Binding an HxlR-type helix-turn-helix protein

The site on this target, an HTH hxlR-type domain-containing protein from Bacteroidota, mixes aliphatic and aromatic side chains with amides and charges. A binder has to cover the nonpolar surface while leaving the polar groups either a partner or access to water. All structures here are computer models, and every effect on binding is predicted from them rather than measured.

Target sequence: MKRTEFKSCSCAMQRSMGILGTRWKPVIIYTLRDRKARFGQLDAMIEHISRKVLTTSLKELEEDGIIFREEFKELPPRVEYSLTGKGKALIPIMCQLAKWNEDFYEEPEMAMV

Starting minibinder, 85 residues: SDPAELREIGNFFGGLGAIYRVAQANLERGLTPEAVDAALDRVVREAEGDRFIDAMADAFRREARRNPDDPASLLRLYERIMASQ

The two are predicted to dock like this:
Amino acid sequence: MKRTEFKSCSCAMQRSMGILGTRWKPVIIYTLRDRKARFGQLDAMIEHISRKVLTTSLKELEEDGIIFREEFKELPPRVEYSLTGKGKALIPIMCQLAKWNEDFYEEPEMAMV
Amino acid sequence: SDPAELREIGNFFGGLGAIYRVAQANLERGLTPEAVDAALDRVVREAEGDRFIDAMADAFRREARRNPDDPASLLRLYERIMASQ
């Protein structure tokens, strides 16, 4: 199934929402913020993600240049995932958005009324 | 991170994306206020009580009723909220 491109908005906004506006990709990116991980480690750390969804999400994140996939010569081969520079740049953006949630919740925004 | 933190992250970002898609659908197809409500009910349910998503959904329900004939109103609201924070 192909990812659907949203219409009538800037291409940058549409691409950002295709990554950050999803259930699982932000969780994967955040989990990799300070580590490399193998598939099984990600599967164990991220509760309730199916292996199919994890596989698809990792492939899409790699295609979008957000993560590296490294395969090491071993028997069996060891595969590790890590953030690219582009992927690391998303972490402070995600943290700023999460700070909104905390600030709004603890100190309700009166201007939104 | 613990599983609860990761769940909260998924709920928040998934909710932001889902609300964006409602705004885009309204721009592209012109949703009735009732259709906006139904879509946002699903978003709020899937966000599992995230208070920001709940508040944003409520703002979107009000906007859809206030400006039912303006297909860009929800997307402009989205952009204002994102810029103001």

At the start, the binder's first helix lays L6 and I9 against target Y30, F12 and F13 against target L97, and Y20 against target M13 and M17. Binder F52, in the third helix, meets target W100 and N101. Each design makes replacements in the parent, meaning the best binder so far.

Design 1. Following L6S+R21L, the binder is predicted to bind far less tightly. In the parent's first helix, L6 rests on target V27 and Y30, and R21 hydrogen-bonds to the backbone of target G21. Serine offers little nonpolar surface, and a leucine side chain cannot donate that bond. Either loss could matter, but the replacements come together and the variant has no reliable modelled placement. Neither is kept.

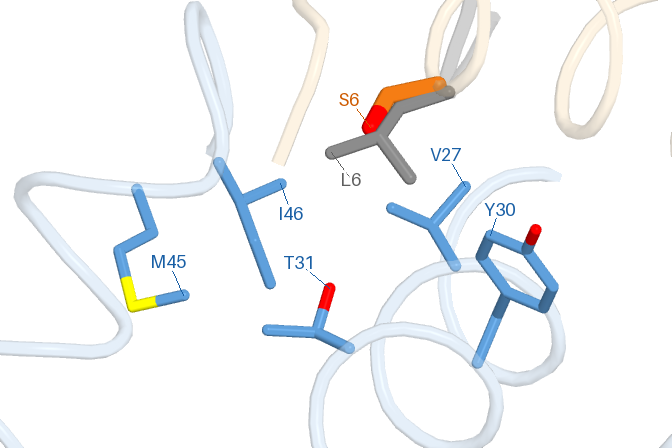
L6S near target V27, Y30 and T31, with the old side chain gray, the new one orange and target residues blue. These views use one predicted model apiece and draw its polar contacts as dashes; the text counts only contacts that most of the models share.

Design 2. With I9L, the predicted hold on the target tightens. This first-helix position stays against target Y30 and exchanges target P26 for V27, while binder E5 loses its contacts with Y30. Leucine branches farther from the backbone than isoleucine, which may suit both the helix and this nonpolar patch. This design becomes the parent.

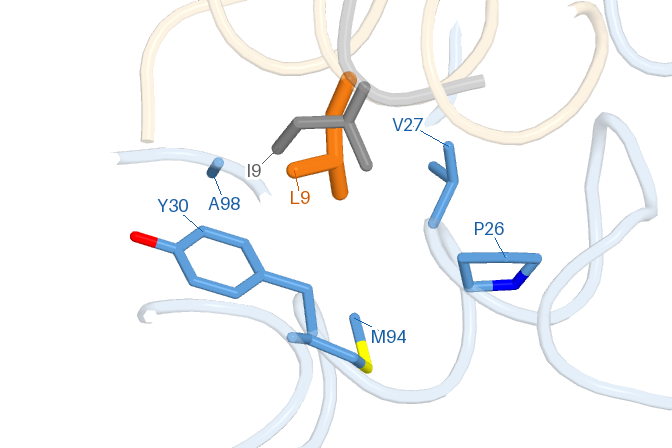
I9L beside target P26, V27 and Y30.

Design 3. With Y20R in place, the target is expected to be engaged far worse than by the parent. Binder Y20 lies across target M13, Q14 and M17 and hydrogen-bonds to the Q14 backbone. The arginine variant cannot be placed with confidence, plausibly because a flexible, charged side chain is a poor substitute for a ring among methionines. Tyrosine stays.

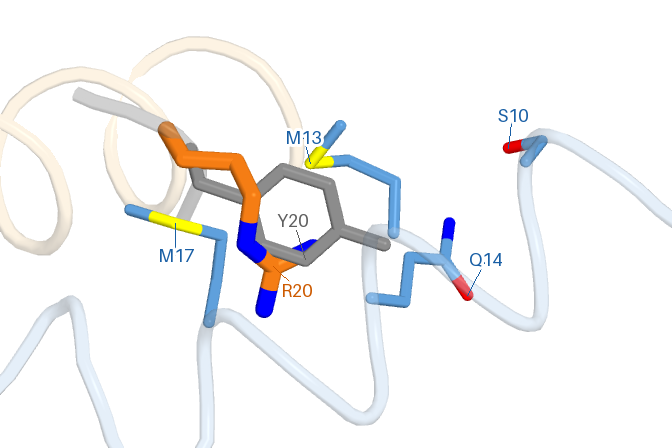
Y20R with target M13, Q14 and M17.

Design 4. Following E79M, the binder is predicted to bind more tightly. In the fourth helix, glutamate only grazes target C9 and M13, whereas methionine settles against target S10 and M13. An uncharged side chain may fit this surface more closely in this parent, although binder M56 loses contact with target M110. E79M is carried forward.

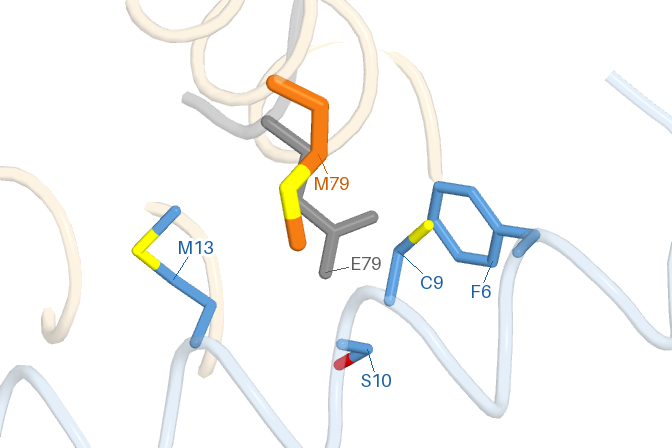
E79M near target C9, S10 and M13.

Design 5. With Y20F, the modelled hold is essentially unchanged. Phenylalanine still covers target M13, Q14 and M17 but gives up the hydrogen bonds to the backbone of target S10 and Q14, suggesting that the ring matters more than its hydroxyl. Elsewhere, binder R62 gains a bond to the target M110 backbone, and binder I81 leaves target W100. The parent stands.

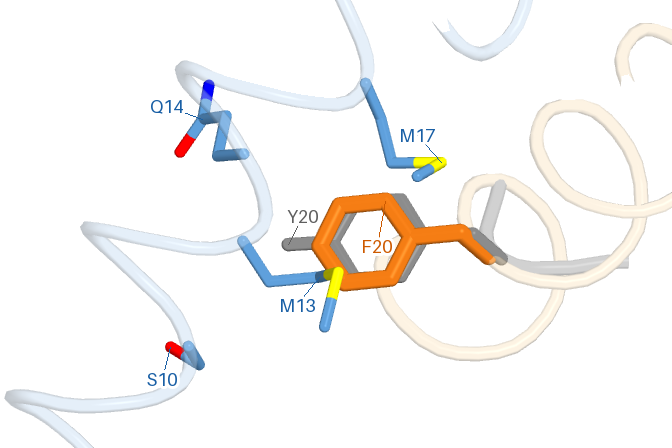
Y20F alongside target S10, M13, Q14 and M17.

Design 6. With Q85I in place, predicted engagement is about as good as the parent's. The binder's last residue extends its contact from target W100 to Q96 and L97 as well. The wider coverage brings no clear benefit, perhaps because a chain end is mobile, and the replacement is dropped.

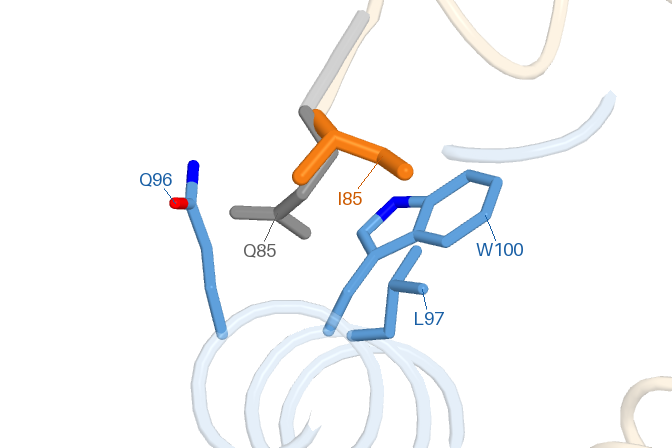
Q85I beside target Q96, L97 and W100.

Design 7. Following F52A, the binder is expected to bind about as tightly as the parent. Alanine still reaches target W100 and F104 but loses target N101 and M112. Binder F12 gains contact with W100 as binder M82 loses it. The large ring thus seems dispensable, though the parent keeps it.

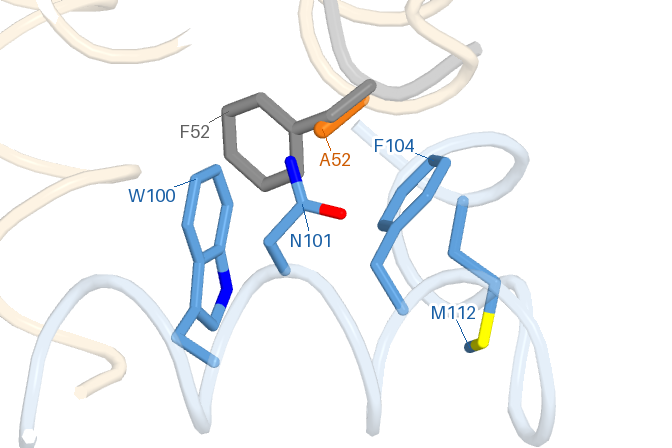
F52A among target W100, N101, F104 and M112.

Design 8. With D50A, the computed hold tightens. In the loop before the third helix, aspartate hydrogen-bonds to target N101, which alanine scarcely reaches. The backbone of binder F52 now bonds to N101 instead, while binder F12 gains target A98 and binder A59 gains target M110; binder I81 loses target W100. The target amide may be better served by a backbone partner that requires no charged group to shed water. D50A joins the parent.

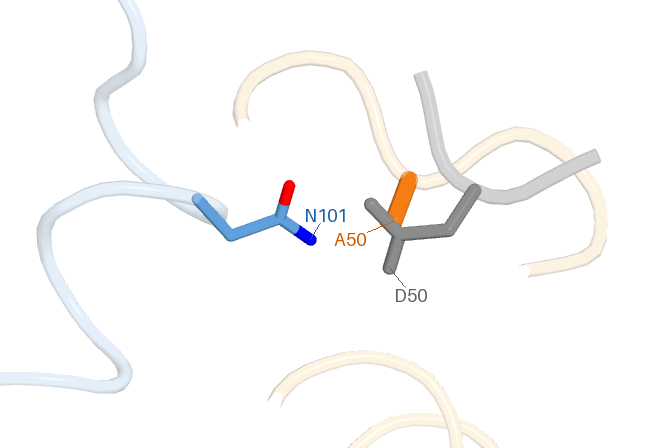
D50A next to target N101.

Design 9. With R51P in place, the target is predicted to be engaged worse than by the parent. Binder R51, early in the third helix, leans on target F104 and bonds through its backbone to target N101. Proline loses both interactions and meets target Y105 instead. Its lack of a backbone NH is a likely cause, although binder A59 also loses target M110. Arginine stays.

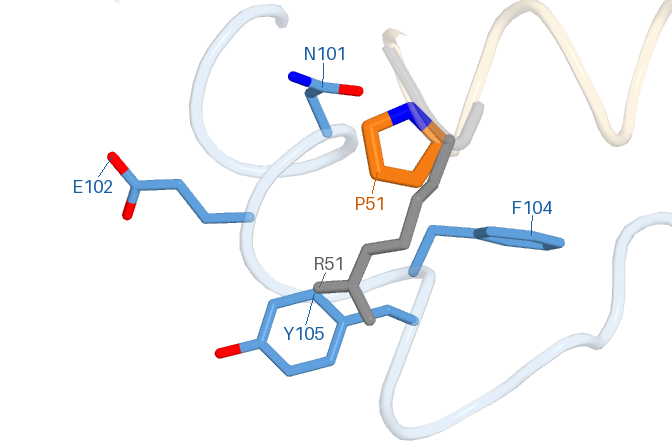
R51P with target N101, F104 and Y105.

Design 10. Following Y20F, now made in the parent carrying D50A, predicted binding is again about as tight. The ring keeps its contacts with target M13, Q14 and M17, and losing the hydroxyl's bonds to the target backbone again appears to cost little. The parent is retained.

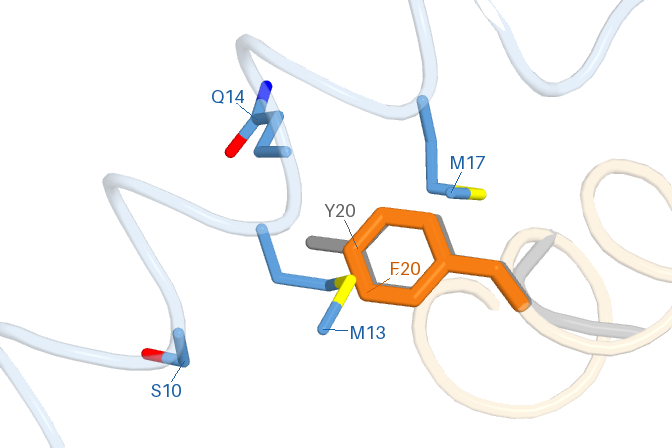
Y20F near target S10, M13, Q14 and M17.

Design 11. With M79E, the predicted hold is roughly unchanged. Methionine here rests on target C9 and M13, while the restored glutamate only brushes target F6, S10 and M13. The advantage of methionine in design 4 therefore does not show in this background, and the contacts do not explain why. Methionine remains in the parent.

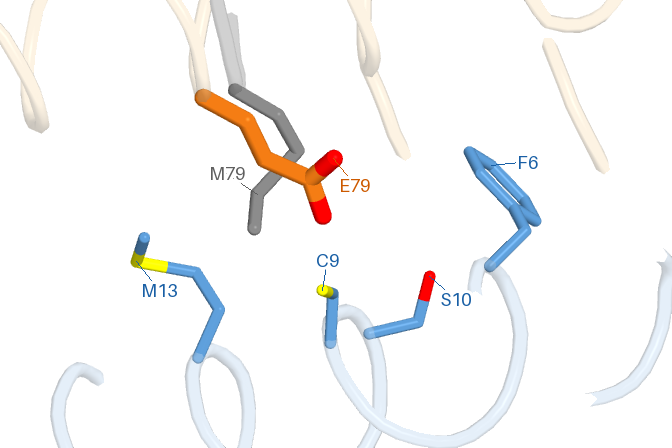
M79E beside target F6, C9, S10 and M13.

Design 12. With R42E+F52A in place, modelled engagement is better than the parent's. Binder position 42, in the second helix, has no lasting target contact with either charge. Binder A52 loses target M110 but keeps W100, N101 and F104, including its backbone bond to N101. Binder M56 and I81 gain target W100, and binder R62 forms a salt bridge with target E106. A smaller side chain may let its neighbours close in, but F52A alone is neutral in an earlier parent, so neither replacement can take the credit. Both are carried forward.

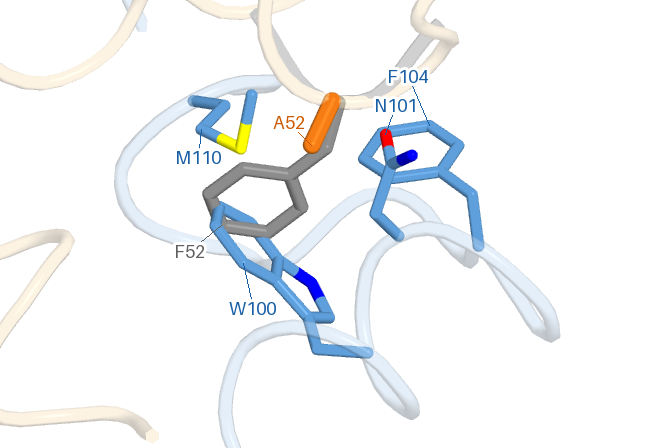
F52A with target W100, N101, F104 and M110.

Design 13. Following G10H+I81M, the binder is predicted to bind far less tightly. Binder G10, in the first helix, lightly touches target T22, R23 and V27. Histidine presses on target R23 and W24, and binder N11 loses its bond to R23. In the fourth helix, methionine keeps target W100 but loses M110, and binder R51 also parts from target E102 and F104. Crowding at the glycine position is plausible but not isolated. Both are discarded.

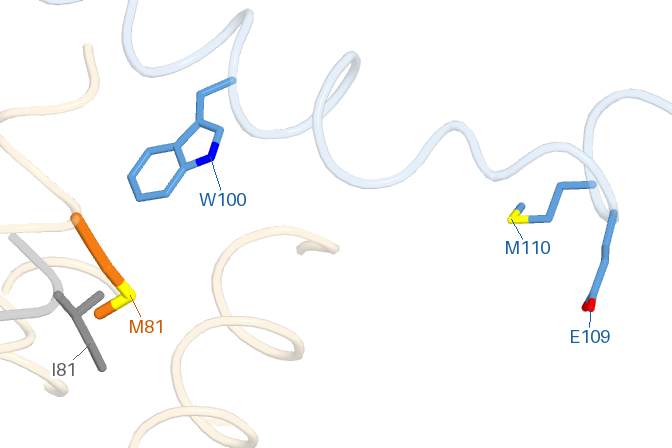
I81M near target W100, E109 and M110.

Design 14. With Y20W+M56L, the modelled hold loosens. Binder Y20 contacts target M17 in this parent; tryptophan also covers target S10, M13 and Q14 and hydrogen-bonds to Q14. In the third helix, however, leucine loses methionine's contacts with target W100 and M110, and the salt bridge from binder R62 disappears. These losses may outweigh the larger ring's gains, though either replacement could be responsible. The parent stands.

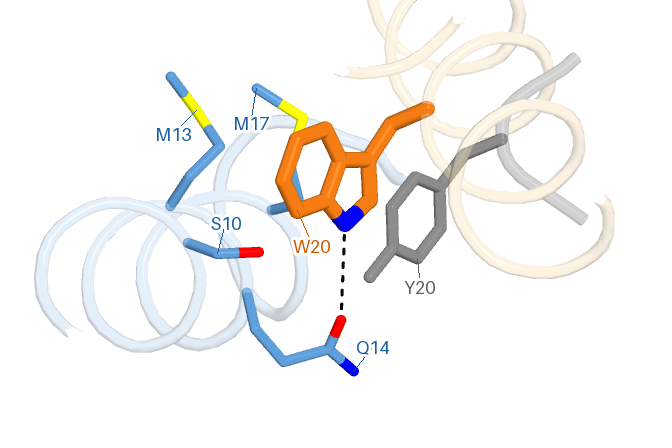
Y20W alongside target S10, M13, Q14 and M17.

Design 15. With R7V+R51M in place, the target is expected to be engaged worse than by the parent. Binder position 7, in the first helix, trades a glancing contact with target R23 for one with H48. Binder M51 preserves the backbone bond to target N101 and the contact with F104, but its side chain cannot bond to the target E102 backbone as arginine does. That may contribute, as may binder M56 and A59 leaving target M110 and binder E5 losing its bond to target Y30. Neither replacement is kept.

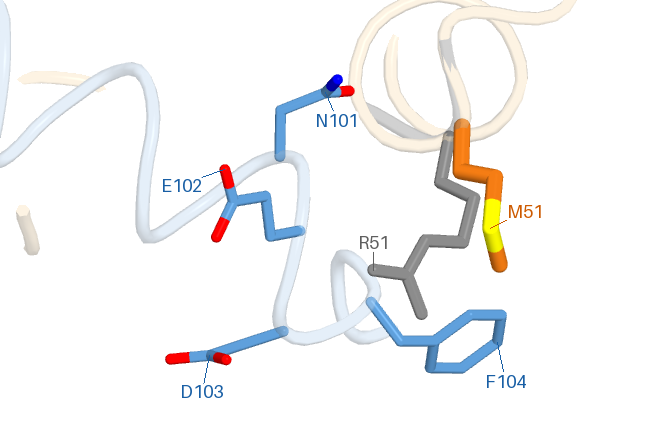
R51M beside target N101, E102 and F104.

Design 16. Following L9G+E63R, predicted binding is far weaker, and no dependable bound arrangement emerges. In the parent, L9 sits against target Y30, while E63, in the third helix, just reaches target V113. Glycine removes a nonpolar contact and tends to destabilize helices, making it the likelier cause, but the charge reversal is not tested separately. Both are dropped.

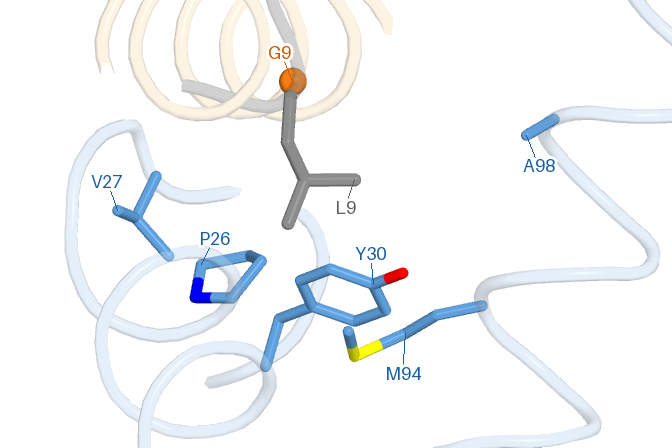
L9G with target P26, V27 and Y30.

Design 17. With I53Q, the predicted hold loosens sharply, and the binder's placement becomes uncertain. Binder I53, in the third helix, hardly meets target N101, so direct contacts do not explain the loss. Isoleucine may support the binder's own fold in a way that polar glutamine cannot. It stays.

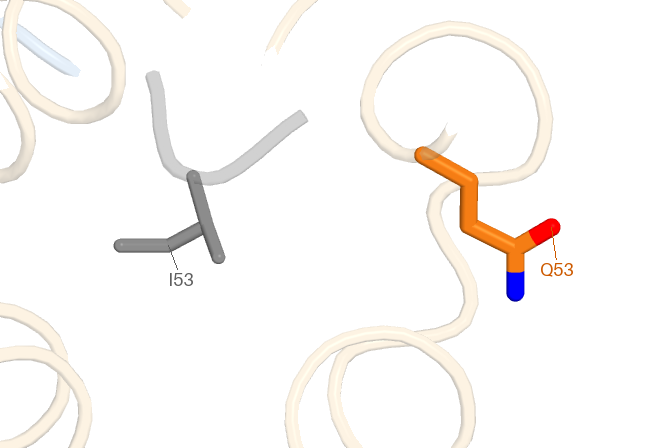
I53Q laid onto the parent's pose, with no target residue close enough to draw.

Design 18. With S1T in place, computed engagement is about equal to the parent's. Either residue at the binder's N terminus hydrogen-bonds to target R33, and threonine's extra methyl appears to add nothing. Serine is retained.

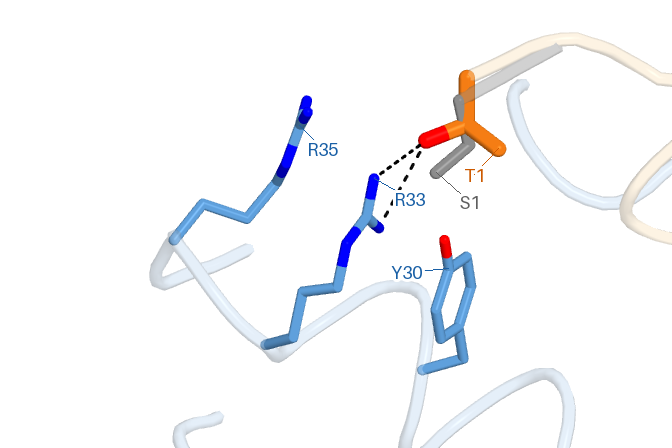
S1T near target Y30, R33 and R35.

The best binder overall is design 12, which carries I9L+R42E+D50A+F52A+E79M. It is predicted to bind far better than the starting design, and its interface is modelled with confidence.

Final sequence: SDPAELRELGNFFGGLGAIYRVAQANLERGLTPEAVDAALDEVVREAEGARAIDAMADAFRREARRNPDDPASLLRLYMRIMASQ

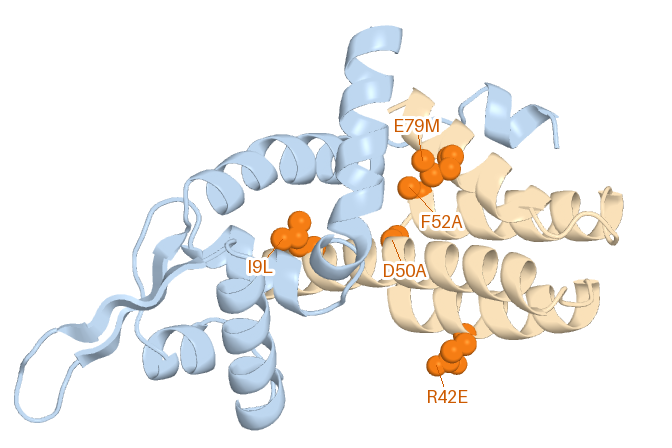
The final complex, with the target pale blue, the binder pale orange and side chains that differ from the start as orange spheres.

The predictions favor a nonpolar face on the binder's first helix, with leucines at 6 and 9 against target Y30, and tyrosine or phenylalanine at 20 against target M17. Binder F12 and F13 cover the patch around target L97, and binder N11 and R21 supply hydrogen bonds, although none of these is tested alone.

Around target W100, N101 and F104, the models favor alanine at binder 50, accept alanine at 52, and pair N101 with the backbone of binder 51 and 52. The best design also keeps binder R51 for the target E102 backbone, binder M56 and I81 for target W100 and M110, and binder R62 for target E106. Methionine at binder 79 helps in only one background, E42 is supported only together with A52, and the replacements tried at the chain ends make little difference.

The predictions argue against arginine at binder 20, proline at 51 and glutamine at 53. Less directly, the paired replacements warn against stripping the leucines from binder 6 and 9 or adding bulk at 10.